Engineer: The target is preprotein translocase subunit SecD from Hahella.

Target sequence: MKPEQVLAENENMFAHQGVTLRKGSIAAFMLSARDMKDTSLSDADREAAKKDLLGLIPGLRQLGVFETFEVRDPEIRALVEHMGG

Starting antibody Fv: VH: DVQLQESGPSLVKPSQTLSLTCSVTGDSITKGLLSWIRKFPGNRLEYMGYVLYSGFTEYNPSLKSRISITRDTSKNQYYLDLNSVTTEDTATYYCANLPRDYWGQGTLVTVSA VL: DIVLTQSPATLSVTPGNSVSLSCRASQSVLIDLHWYQQKSHESPRLLIKYASKRVSGIPSRFRGRGRGTRFRLSINSVETEDFGMYFCQQTNGLPPTFGGGTKLEIK

Computed backbone of the complex, before any changes:
Amino acid sequence: MKPEQVLAENENMFAHQGVTLRKGSIAAFMLSARDMKDTSLSDADREAAKKDLLGLIPGLRQLGVFETFEVRDPEIRALVEHMGG
Amino acid sequence: DVQLQESGPSLVKPSQTLSLTCSVTGDSITKGLLSWIRKFPGNRLEYMGYVLYSGFTEYNPSLKSRISITRDTSKNQYYLDLNSVTTEDTATYYCANLPRDYWGQGTLVTVSA
Amino acid sequence: DIVLTQSPATLSVTPGNSVSLSCRASQSVLIDLHWYQQKSHESPRLLIKYASKRVSGIPSRFRGRGRGTRFRLSINSVETEDFGMYFCQQTNGLPPTFGGGTKLEIK
């Protein structure tokens, strides 16, 4: 399956099994996880990254991302495996 | 293997702070959500919150003004402080490492004048 | 808070028969619904995660299904060790919440 078969160039949302995902959700997850763990950022910026990360988990789980990939960071993995929202 | 055990007072007076310790053996506290859950009389369960090894916390909003969950990585322990308790805080308190599904045995804390 | 309503409150069954426990959410929790068992004088034990995924070591007679707002836990051919409390929990929204429980008891 090619990327444009998942989302047309002018589409920003992907719907699968009753879950809607915004374009860029994987990249947002990866960058949020990195920022959450980046001690050079302020506490407020790291908490915002954690909030953003948590919001992405339900949709990515429903897509099967975490069945196909395993998060290597043990704290991020714990959030993925038991928390969302 | 991994074991969790709650310790602390079984009786606390209203308006005081309830303080509990979870001691972990058989593994370090570097993995999982270091959680506190309580079971009220009548079998209602409430997720109170967690701390991560790095110190990040998430609290149940209903408790956010009164709750603190902290950890001491050198002692392999984590803690619950619940301020300004009332008789409605009487419950069995569990520490748990989730989603790894490790639980302490639970400790009954009674809040009574 | 997302309210989880479990029914029935008590379910009496003769060992060997099959049962189905219901959990209804006040809003969609997608598949972020988990089932715990708690026997007398024991800590909770996770049976099913994410609606339908049995935890390693849980007997195949336990089966979960559902999505959105309606979930069921089935126990085929109930055994004497299955009696106790069953709780559903959602982790889709903050705070995570539990249902009020179903007591499974011998008929």
């Amino acid at each position: 399956m090619k990327p444009e078969q998942v989302l047309a160039e002018n589409e920003n949302m992907f719907a699968h099994q009753g879950v809607t995902l915004r374009k860029g959700s994987i990249a947002a997850f990866m960058l949020s996880a990195r920022d959450m763990k980046d001690t050079s950022l302020s506490d407020a910026d790291r908490e915002a990254a954690k909030k953003d990360l948590l919001g992405l988990i339900p949709g990515l789980r429903q897509l099967g991302v975490f069945e196909t990939f395993e998060v290597r960071d043990p704290e991020i993995r714990a959030l993925v495996e038991h928390m969302g929202g | 293997d991994v074991q969790l055990q709650e310790s602390g007072p079984s009786l606390v007076k209203p308006s005081q702070t309830l303080s509990l310790t979870c001691s972990v053996t058989g593994d370090s506290i570097t993995k999982g959500l270091l959680s506190w859950i309580r079971k009220f009389p009548g079998n209602r369960l409430e997720y109170m919150g967690y701390v991560l090894y790095s110190g990040f916390t998430e609290y149940n909003p209903s408790l956010k003004s009164r709750i603190s969950i902290t950890r001491d990585t050198s002692k392999n322990q984590y803690y619950l402080d619940l301020n300004s308790v009332t008789t409605e805080d009487t419950a069995t308190y569990y520490c748990a490492n989730l989603p790894r599904d490790y639980w302490g045995q639970g400790t009954l804390v009674t809040v009574s004048a | 808070d997302i309210v989880l309503t479990q029914s029935p409150a008590t379910l009496s069954v003769t060992p060997g028969n099959s049962v189905s426990l219901s959990c209804r959410a006040s809003q969609s929790v997608l598949i972020d619904l988990h089932w715990y068992q708690q026997k007398s004088h024991e800590s909770p034990r996770l049976l099913i995660k994410y609606a339908s995924k049995r935890v390693s070591g849980i007997p195949s007679r336990f089966r979960g299904r559902g999505r959105g707002t309606r979930f069921r836990l089935s126990i085929n051919s109930v055994e004497t060790e299955d009696f106790g409390m069953y709780f559903c929990q959602q982790t889709n929204g903050l705070p995570p919440t539990f249902g009020g429980g179903t007591k499974l008891e011998i008929k």

Analyst: These structures and binding outcomes are all computed predictions, with no affinity measurements behind them.

Engineer: Numbering sequentially along each chain, the first mutation is light p.Thr91Val. This CDR-L3 threonine rests against target His82 and shares a backbone hydrogen bond with target Gly84. What happens?

Analyst: The mutant is a better predicted binder and becomes the running best. Valine keeps both contacts, so they don't explain the gain, though replacing a hydroxyl with a methyl may suit a partly buried site.

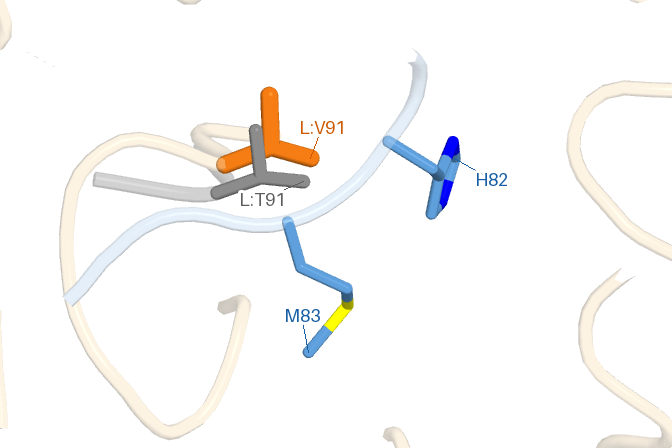
Light p.Thr91Val near target His82 and Met83, with the old side chain gray, the new one orange and target residues blue. These views use one predicted model apiece and draw its polar contacts as dashes; the text goes by what most predictions agree on, which may be fewer bonds.

Engineer: What about heavy p.Leu52Ser/light p.Asp32Arg/light p.Gly93Ser? Heavy Leu52 touches target Glu75, light Asp32 forms a salt bridge with target Arg61, and light Gly93 grazes target Gly84 and Gly85.

Analyst: Predicted binding is far weaker, and no reliable complex emerges. Putting arginine opposite target Arg61 probably turns attraction into repulsion, but either serine could contribute.

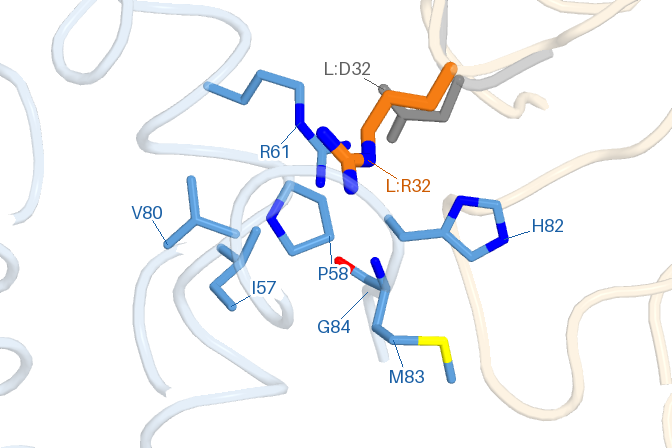
Light p.Asp32Arg, overlaid on the earlier pose, near target Pro58, Arg61 and Gly84.

Engineer: Take heavy p.Leu33Phe/heavy p.Tyr53Asp/light p.Val91Thr. Heavy Leu33 lies against target Ala78, Leu79, His82 and Met83, and heavy Tyr53's backbone bonds to target Glu75. Light Val91 has the contacts we just covered.

Analyst: It ranks far worse, with no dependable binding position. Phenylalanine may fit the leucine's site badly, and aspartate brings negative charge near target Glu75. Restoring threonine also undoes the earlier gain.

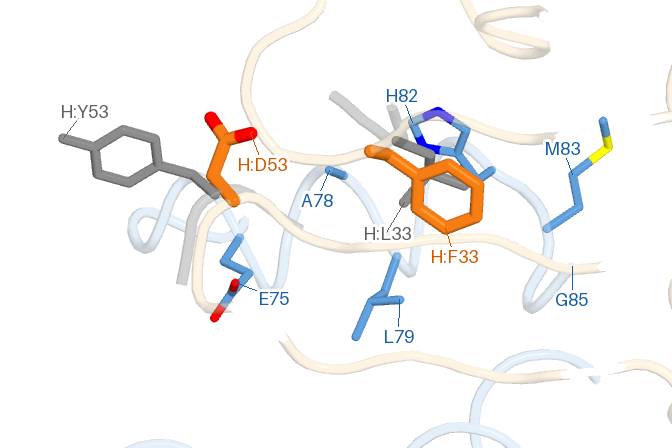
Heavy p.Leu33Phe/p.Tyr53Asp near target Glu75, Ala78, Leu79, His82 and Met83.

Engineer: And heavy p.Tyr50Asp/p.Leu52Ile/p.Phe56Leu, all in CDR-H2? Tyr50 hydrogen-bonds to target Lys50 and packs against it, Leu79 and Met83. Heavy Leu52 meets target Glu75, while heavy Phe56 covers target Met36, Arg46 and Lys50.

Analyst: This is a much poorer predicted binder, and its placement is uncertain. Swapping a ring for a small charged group beside nonpolar target Leu79 and Met83 looks costly, although the three mutations aren't separated here.

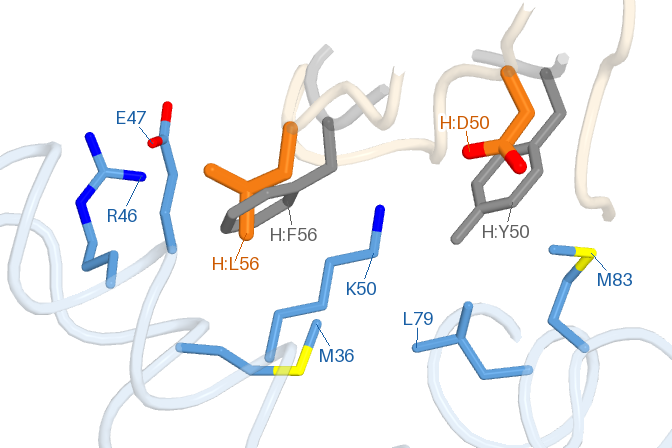
Heavy p.Tyr50Asp/p.Phe56Leu near target Met36, Arg46, Lys50, Leu79 and Met83.

Engineer: How does light p.Asp32Glu/p.Tyr50Gln/p.Asn92Arg fare? Asp32 pairs with target Arg61. Light Tyr50, in CDR-L2, contacts target Arg61 and Glu81, bonding to the latter's backbone. Light Asn92 makes a backbone hydrogen bond with target Gly85.

Analyst: Predicted binding is stronger, so all three join the running best. Light Glu32 keeps the salt bridge and adds packing against target Pro58, Arg61 and Gly84, plausibly through its longer reach. Light Gln50 preserves the backbone bond, and light Arg92 trades target Gly85 for Pro58. Light His34 also gains a bond to target His82's backbone. No single mutation can take the credit.

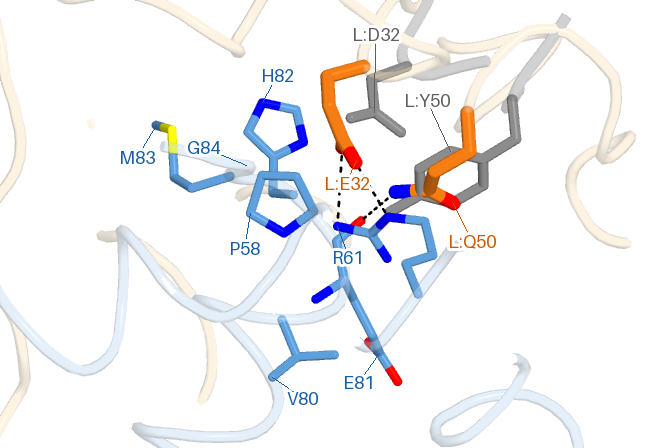
Light p.Asp32Glu/p.Tyr50Gln near target Pro58, Arg61, Glu81 and Gly84.

Engineer: Consider heavy p.Phe56Leu/light p.Lys49Arg. The phenylalanine still covers target Met36, Arg46 and Lys50, and the framework lysine only brushes target Glu81.

Analyst: The pair ranks better and is carried forward. Heavy Leu56 keeps those neighbors and adds target Glu47, while heavy Thr57's backbone now bonds to target Glu47 and Lys50. The smaller side chain may let the loop settle closer. Light Arg49 reaches target Glu81's backbone, so either mutation could be responsible. The gain comes despite light Lys53 losing its salt bridge with target Glu67.

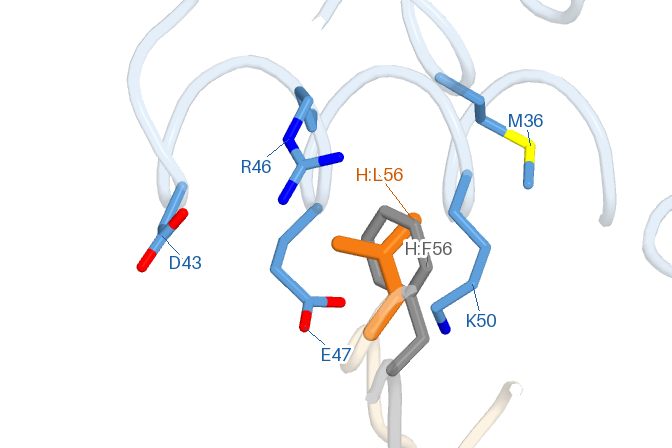
Heavy p.Phe56Leu near target Met36, Arg46, Glu47 and Lys50.

Engineer: What of heavy p.Leu56Asp/light p.Pro96Ser? That leucine sits among target Met36, Arg46, Glu47 and Lys50, and the CDR-L3 proline leans on target Met83.

Analyst: It is a poorer predicted binder. The aspartate forms a salt bridge with target Lys50 but sits near the like charge of Glu47, to which heavy Thr57 no longer bonds. The serine has no consistent target contact. The new charge pair apparently can't repay the lost nonpolar packing.

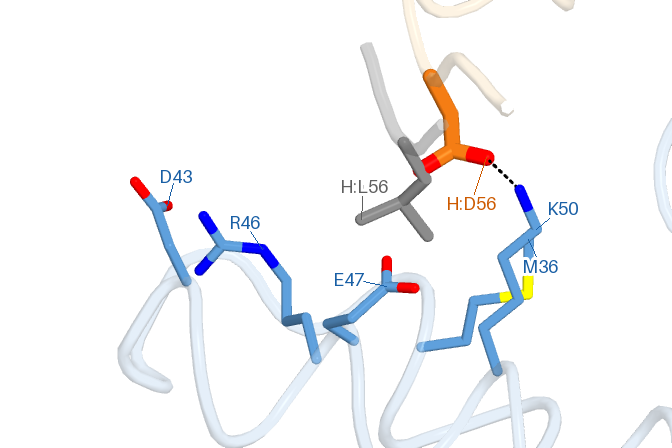
Heavy p.Leu56Asp near target Met36, Arg46, Glu47 and Lys50.

Engineer: Suppose we make heavy p.Glu58Ile/p.Pro99Leu. Glu58 forms a salt bridge with target Lys50, and heavy Pro99, in CDR-H3, nestles against target Ala78, Glu81 and His82.

Analyst: Predicted binding is much weaker, with no trustworthy arrangement of the partners. Isoleucine can't replace the charge pair, and losing proline may loosen the loop.

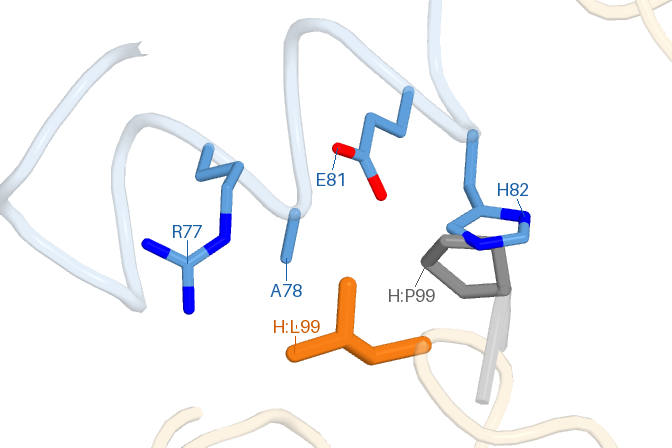
Heavy p.Pro99Leu near target Arg77, Ala78, Glu81 and His82.

Engineer: And heavy p.Leu56Phe/light p.Glu32Asn/light p.Arg92Gln? The leucine contacts the patch around target Lys50, the glutamate pairs with target Arg61 and touches Gly84, and the arginine meets target Pro58.

Analyst: That mutant ranks far worse and finds no convincing pose. Earlier designs dock with heavy Phe56 and without light Arg92, so my main suspect is the neutral asparagine, which can't form the salt bridge.

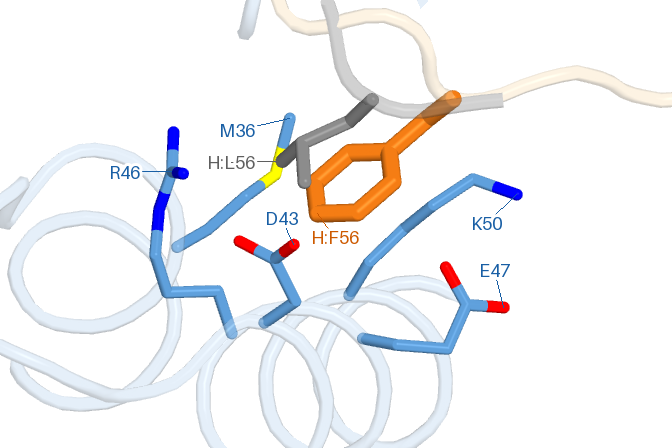
Heavy p.Leu56Phe near target Met36, Arg46, Glu47 and Lys50.

Engineer: How about heavy p.Thr30Trp/p.Tyr53His/p.Pro99Ile? Thr30, in CDR-H1, hardly reaches target Pro74. Heavy Tyr53's backbone bonds to target Glu75, and heavy Pro99 touches target Ala78, Glu81 and His82.

Analyst: Predicted binding is weaker. Tryptophan does pack against target Pro74, and histidine keeps the backbone bond, but isoleucine retains only target Ala78. Heavy Leu33 also loses target Leu79, His82 and Met83, suggesting that gains at the edge don't make up for a disturbed center.

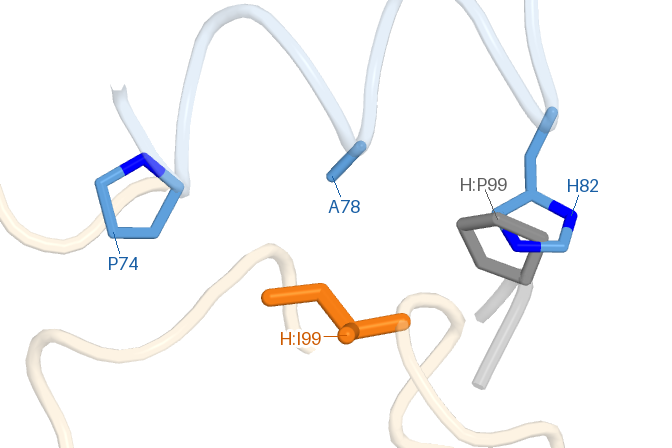
Heavy p.Pro99Ile, with the old binder overlaid on the new pose, near target Pro74, Ala78 and His82.

Engineer: What does heavy p.Thr57Gln do? The threonine's backbone hydrogen-bonds to target Glu47 and Lys50.

Analyst: It ranks about the same, so the running best keeps threonine. Both bonds persist, probably because they don't depend on the side chain.

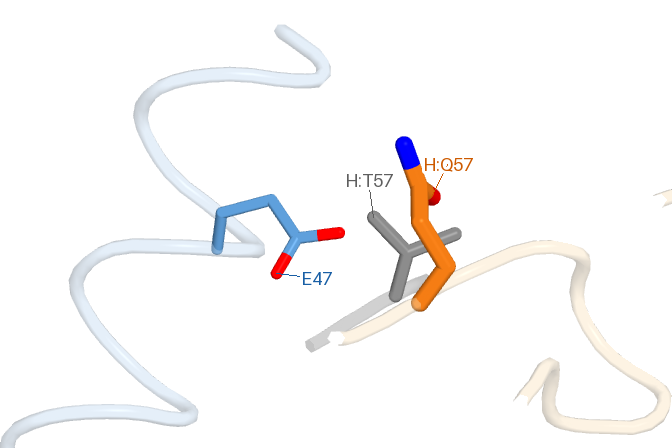
Heavy p.Thr57Gln beside target Glu47.

Engineer: And light p.Arg92Glu, where the arginine lies against target Pro58?

Analyst: On its own, that makes a poorer predicted binder. The glutamate only skims target Pro58, Gly84 and Gly85, and light Glu32 loses its packing on target Gly84. Shorter reach may matter, as may another negative charge near light Glu32.

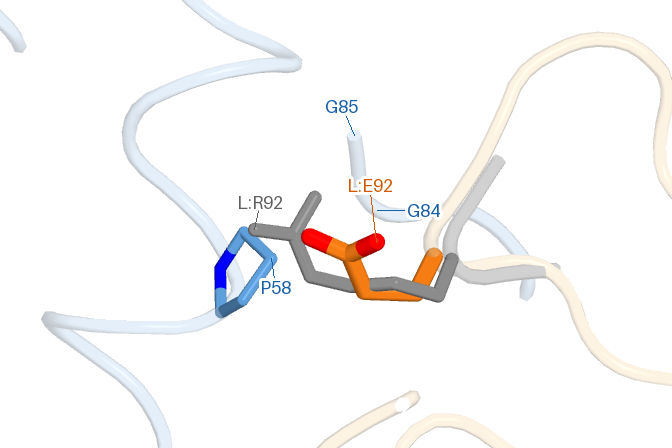
Light p.Arg92Glu near target Pro58, Gly84 and Gly85.

Engineer: Take heavy p.Leu56Tyr/heavy p.Pro99Ile/light p.Lys53Tyr. The leucine touches target Met36, Arg46, Glu47 and Lys50, the proline target Ala78, Glu81 and His82. The lysine has only a glancing contact with target Glu67.

Analyst: Predicted binding is far weaker, and the complex can't be placed with confidence. An earlier mutant still docks with heavy Ile99, so the tyrosines probably add to the damage, perhaps by crowding at heavy 56.

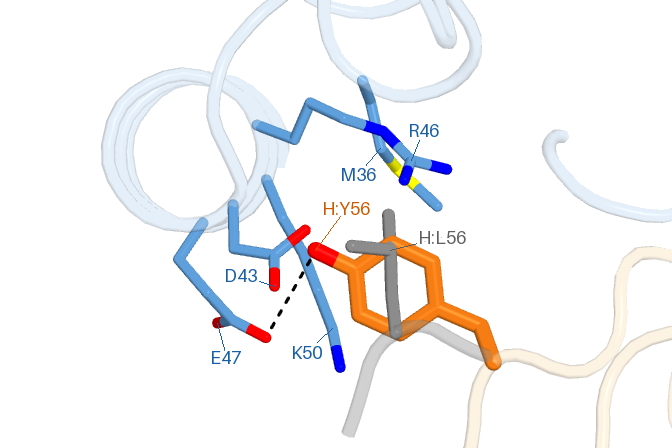
Heavy p.Leu56Tyr near target Met36, Arg46, Glu47 and Lys50.

Engineer: What about heavy p.Leu52Phe/p.Pro99Asp? The leucine's partner is target Glu75, and the proline again starts against target Ala78, Glu81 and His82.

Analyst: The mutant ranks worse. Phenylalanine spreads across target Met36, Lys37, Glu75, Ile76 and Leu79, and aspartate pairs with target Arg77. However, aspartate gives up target Glu81 and His82, heavy Leu33 loses target His82 and Met83, and heavy Tyr50 loses its bond to target Lys50. The new contacts seem to displace more useful ones.

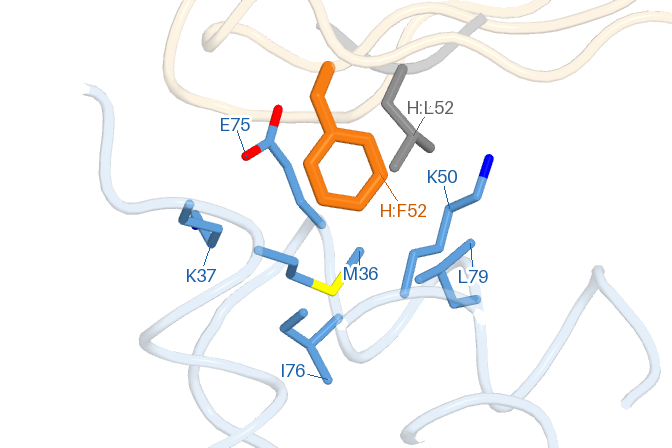
Heavy p.Leu52Phe near target Met36, Lys37, Glu75, Ile76 and Leu79.

Engineer: How does heavy p.Leu33Trp/light p.Pro96Val compare? The leucine contacts target Ala78, Leu79, His82 and Met83, and the proline also meets Met83.

Analyst: It is a poorer predicted binder. Tryptophan keeps the leucine's partners, but valine scarcely reaches target Met83. Heavy Tyr47 and Tyr50 lose that methionine too, and heavy Tyr50 loses target Leu79. The bulky ring may push its neighbors away, or the proline's shape may be needed.

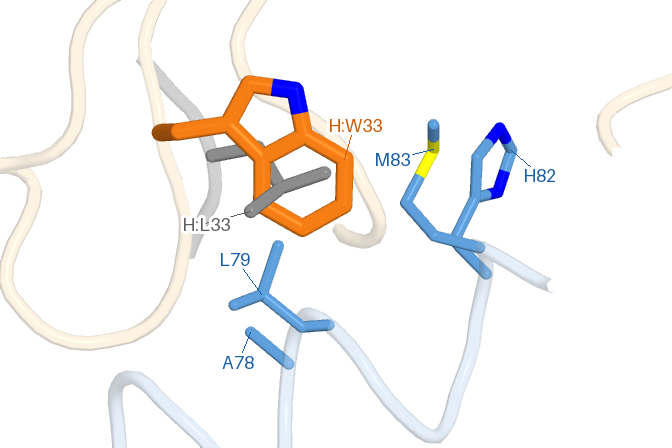
Heavy p.Leu33Trp near target Ala78, Leu79, His82 and Met83.

Engineer: Consider heavy p.Tyr50Val/heavy p.Leu52Tyr/light p.Arg92Ile. The tyrosine bonds to target Lys50 and packs against Leu79 and Met83. The leucine touches target Glu75, and the arginine target Pro58.

Analyst: It ranks far worse. Heavy Tyr52 takes over the bond to target Lys50, and light Ile92 keeps target Pro58. But heavy Val50 contacts target Gly85 instead, and heavy Leu33 loses target Ala78, Leu79 and His82. The interface appears to shift, so supplying the hydrogen bond alone probably can't replace heavy Tyr50.

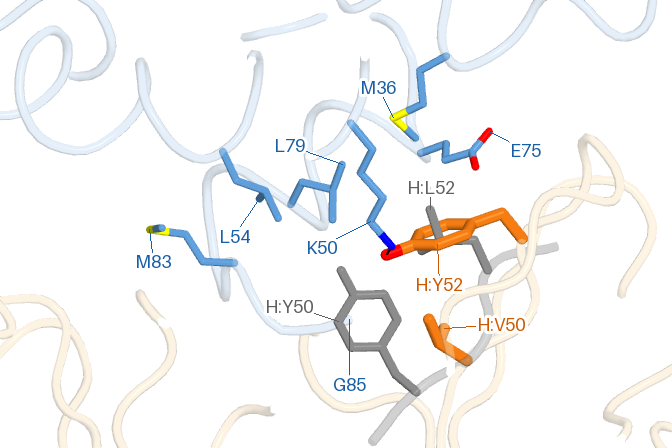
Heavy p.Tyr50Val/p.Leu52Tyr near target Lys50, Glu75, Leu79, Met83 and Gly85.

Engineer: And heavy p.Glu58Val/p.Pro99Arg? The glutamate pairs with target Lys50, and the proline fits against target Ala78, Glu81 and His82.

Analyst: Predicted binding is much weaker, without a credible docked structure. The salt bridge is removed again, and a long cation may fit poorly near target Arg77. Both heavy Glu58 replacements come with a change to heavy Pro99, so the bridge's own worth remains uncertain.

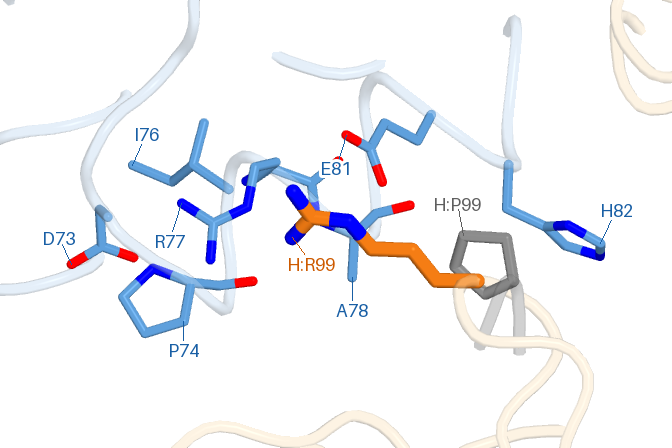
Heavy p.Pro99Arg, overlaid on the earlier pose, near target Arg77, Ala78, Glu81 and His82.

Engineer: Which design is the overall best?

Analyst: The one carrying heavy p.Phe56Leu and light p.Asp32Glu/p.Lys49Arg/p.Tyr50Gln/p.Thr91Val/p.Asn92Arg. It is a far better predicted binder than the start, with moderate confidence in its interface.

Its sequence is: VH: DVQLQESGPSLVKPSQTLSLTCSVTGDSITKGLLSWIRKFPGNRLEYMGYVLYSGLTEYNPSLKSRISITRDTSKNQYYLDLNSVTTEDTATYYCANLPRDYWGQGTLVTVSA VL: DIVLTQSPATLSVTPGNSVSLSCRASQSVLIELHWYQQKSHESPRLLIRQASKRVSGIPSRFRGRGRGTRFRLSINSVETEDFGMYFCQQVRGLPPTFGGGTKLEIK

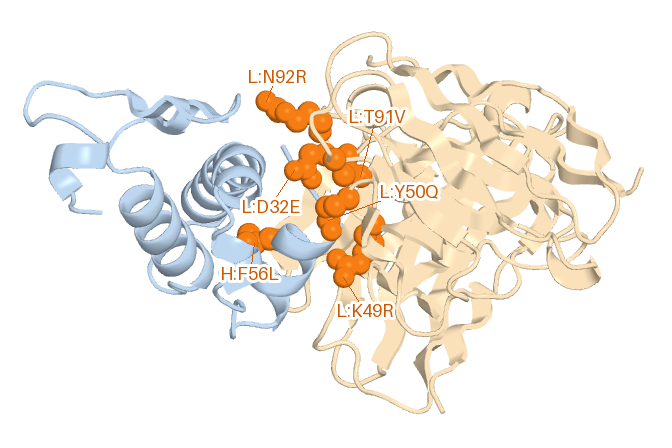
The whole final complex, with the target pale blue, the binder pale orange and side chains that differ from the start as orange spheres.

Engineer: What does this target want from a binder?

Analyst: The predictions favor a snug, largely nonpolar fit around target Ala78, Leu79, His82 and Met83. Heavy Leu33, Tyr50 and Pro99 supply it, along with light Val91 and Pro96. On either side, acids meet the target's bases: light Glu32 pairs with target Arg61, and heavy Glu58 with target Lys50.

They also favor leucine at heavy 56, arginine over glutamate at light 92, and hydrogen-bond donors at light 49 and 50 for target Glu81's backbone. Heavy Tyr53 and Ser54 hold target Glu75, while heavy 57 works through its backbone and accepts threonine or glutamine.

They disfavor losing the acid at light 32, shrinking heavy Tyr50, putting aromatics at heavy 33 or 52, and replacing either proline. Most of that evidence comes from combined mutations, so individual blame is tentative. Across these mutants, extra contacts don't improve predicted binding when the packing around target His82 and Met83 gives way.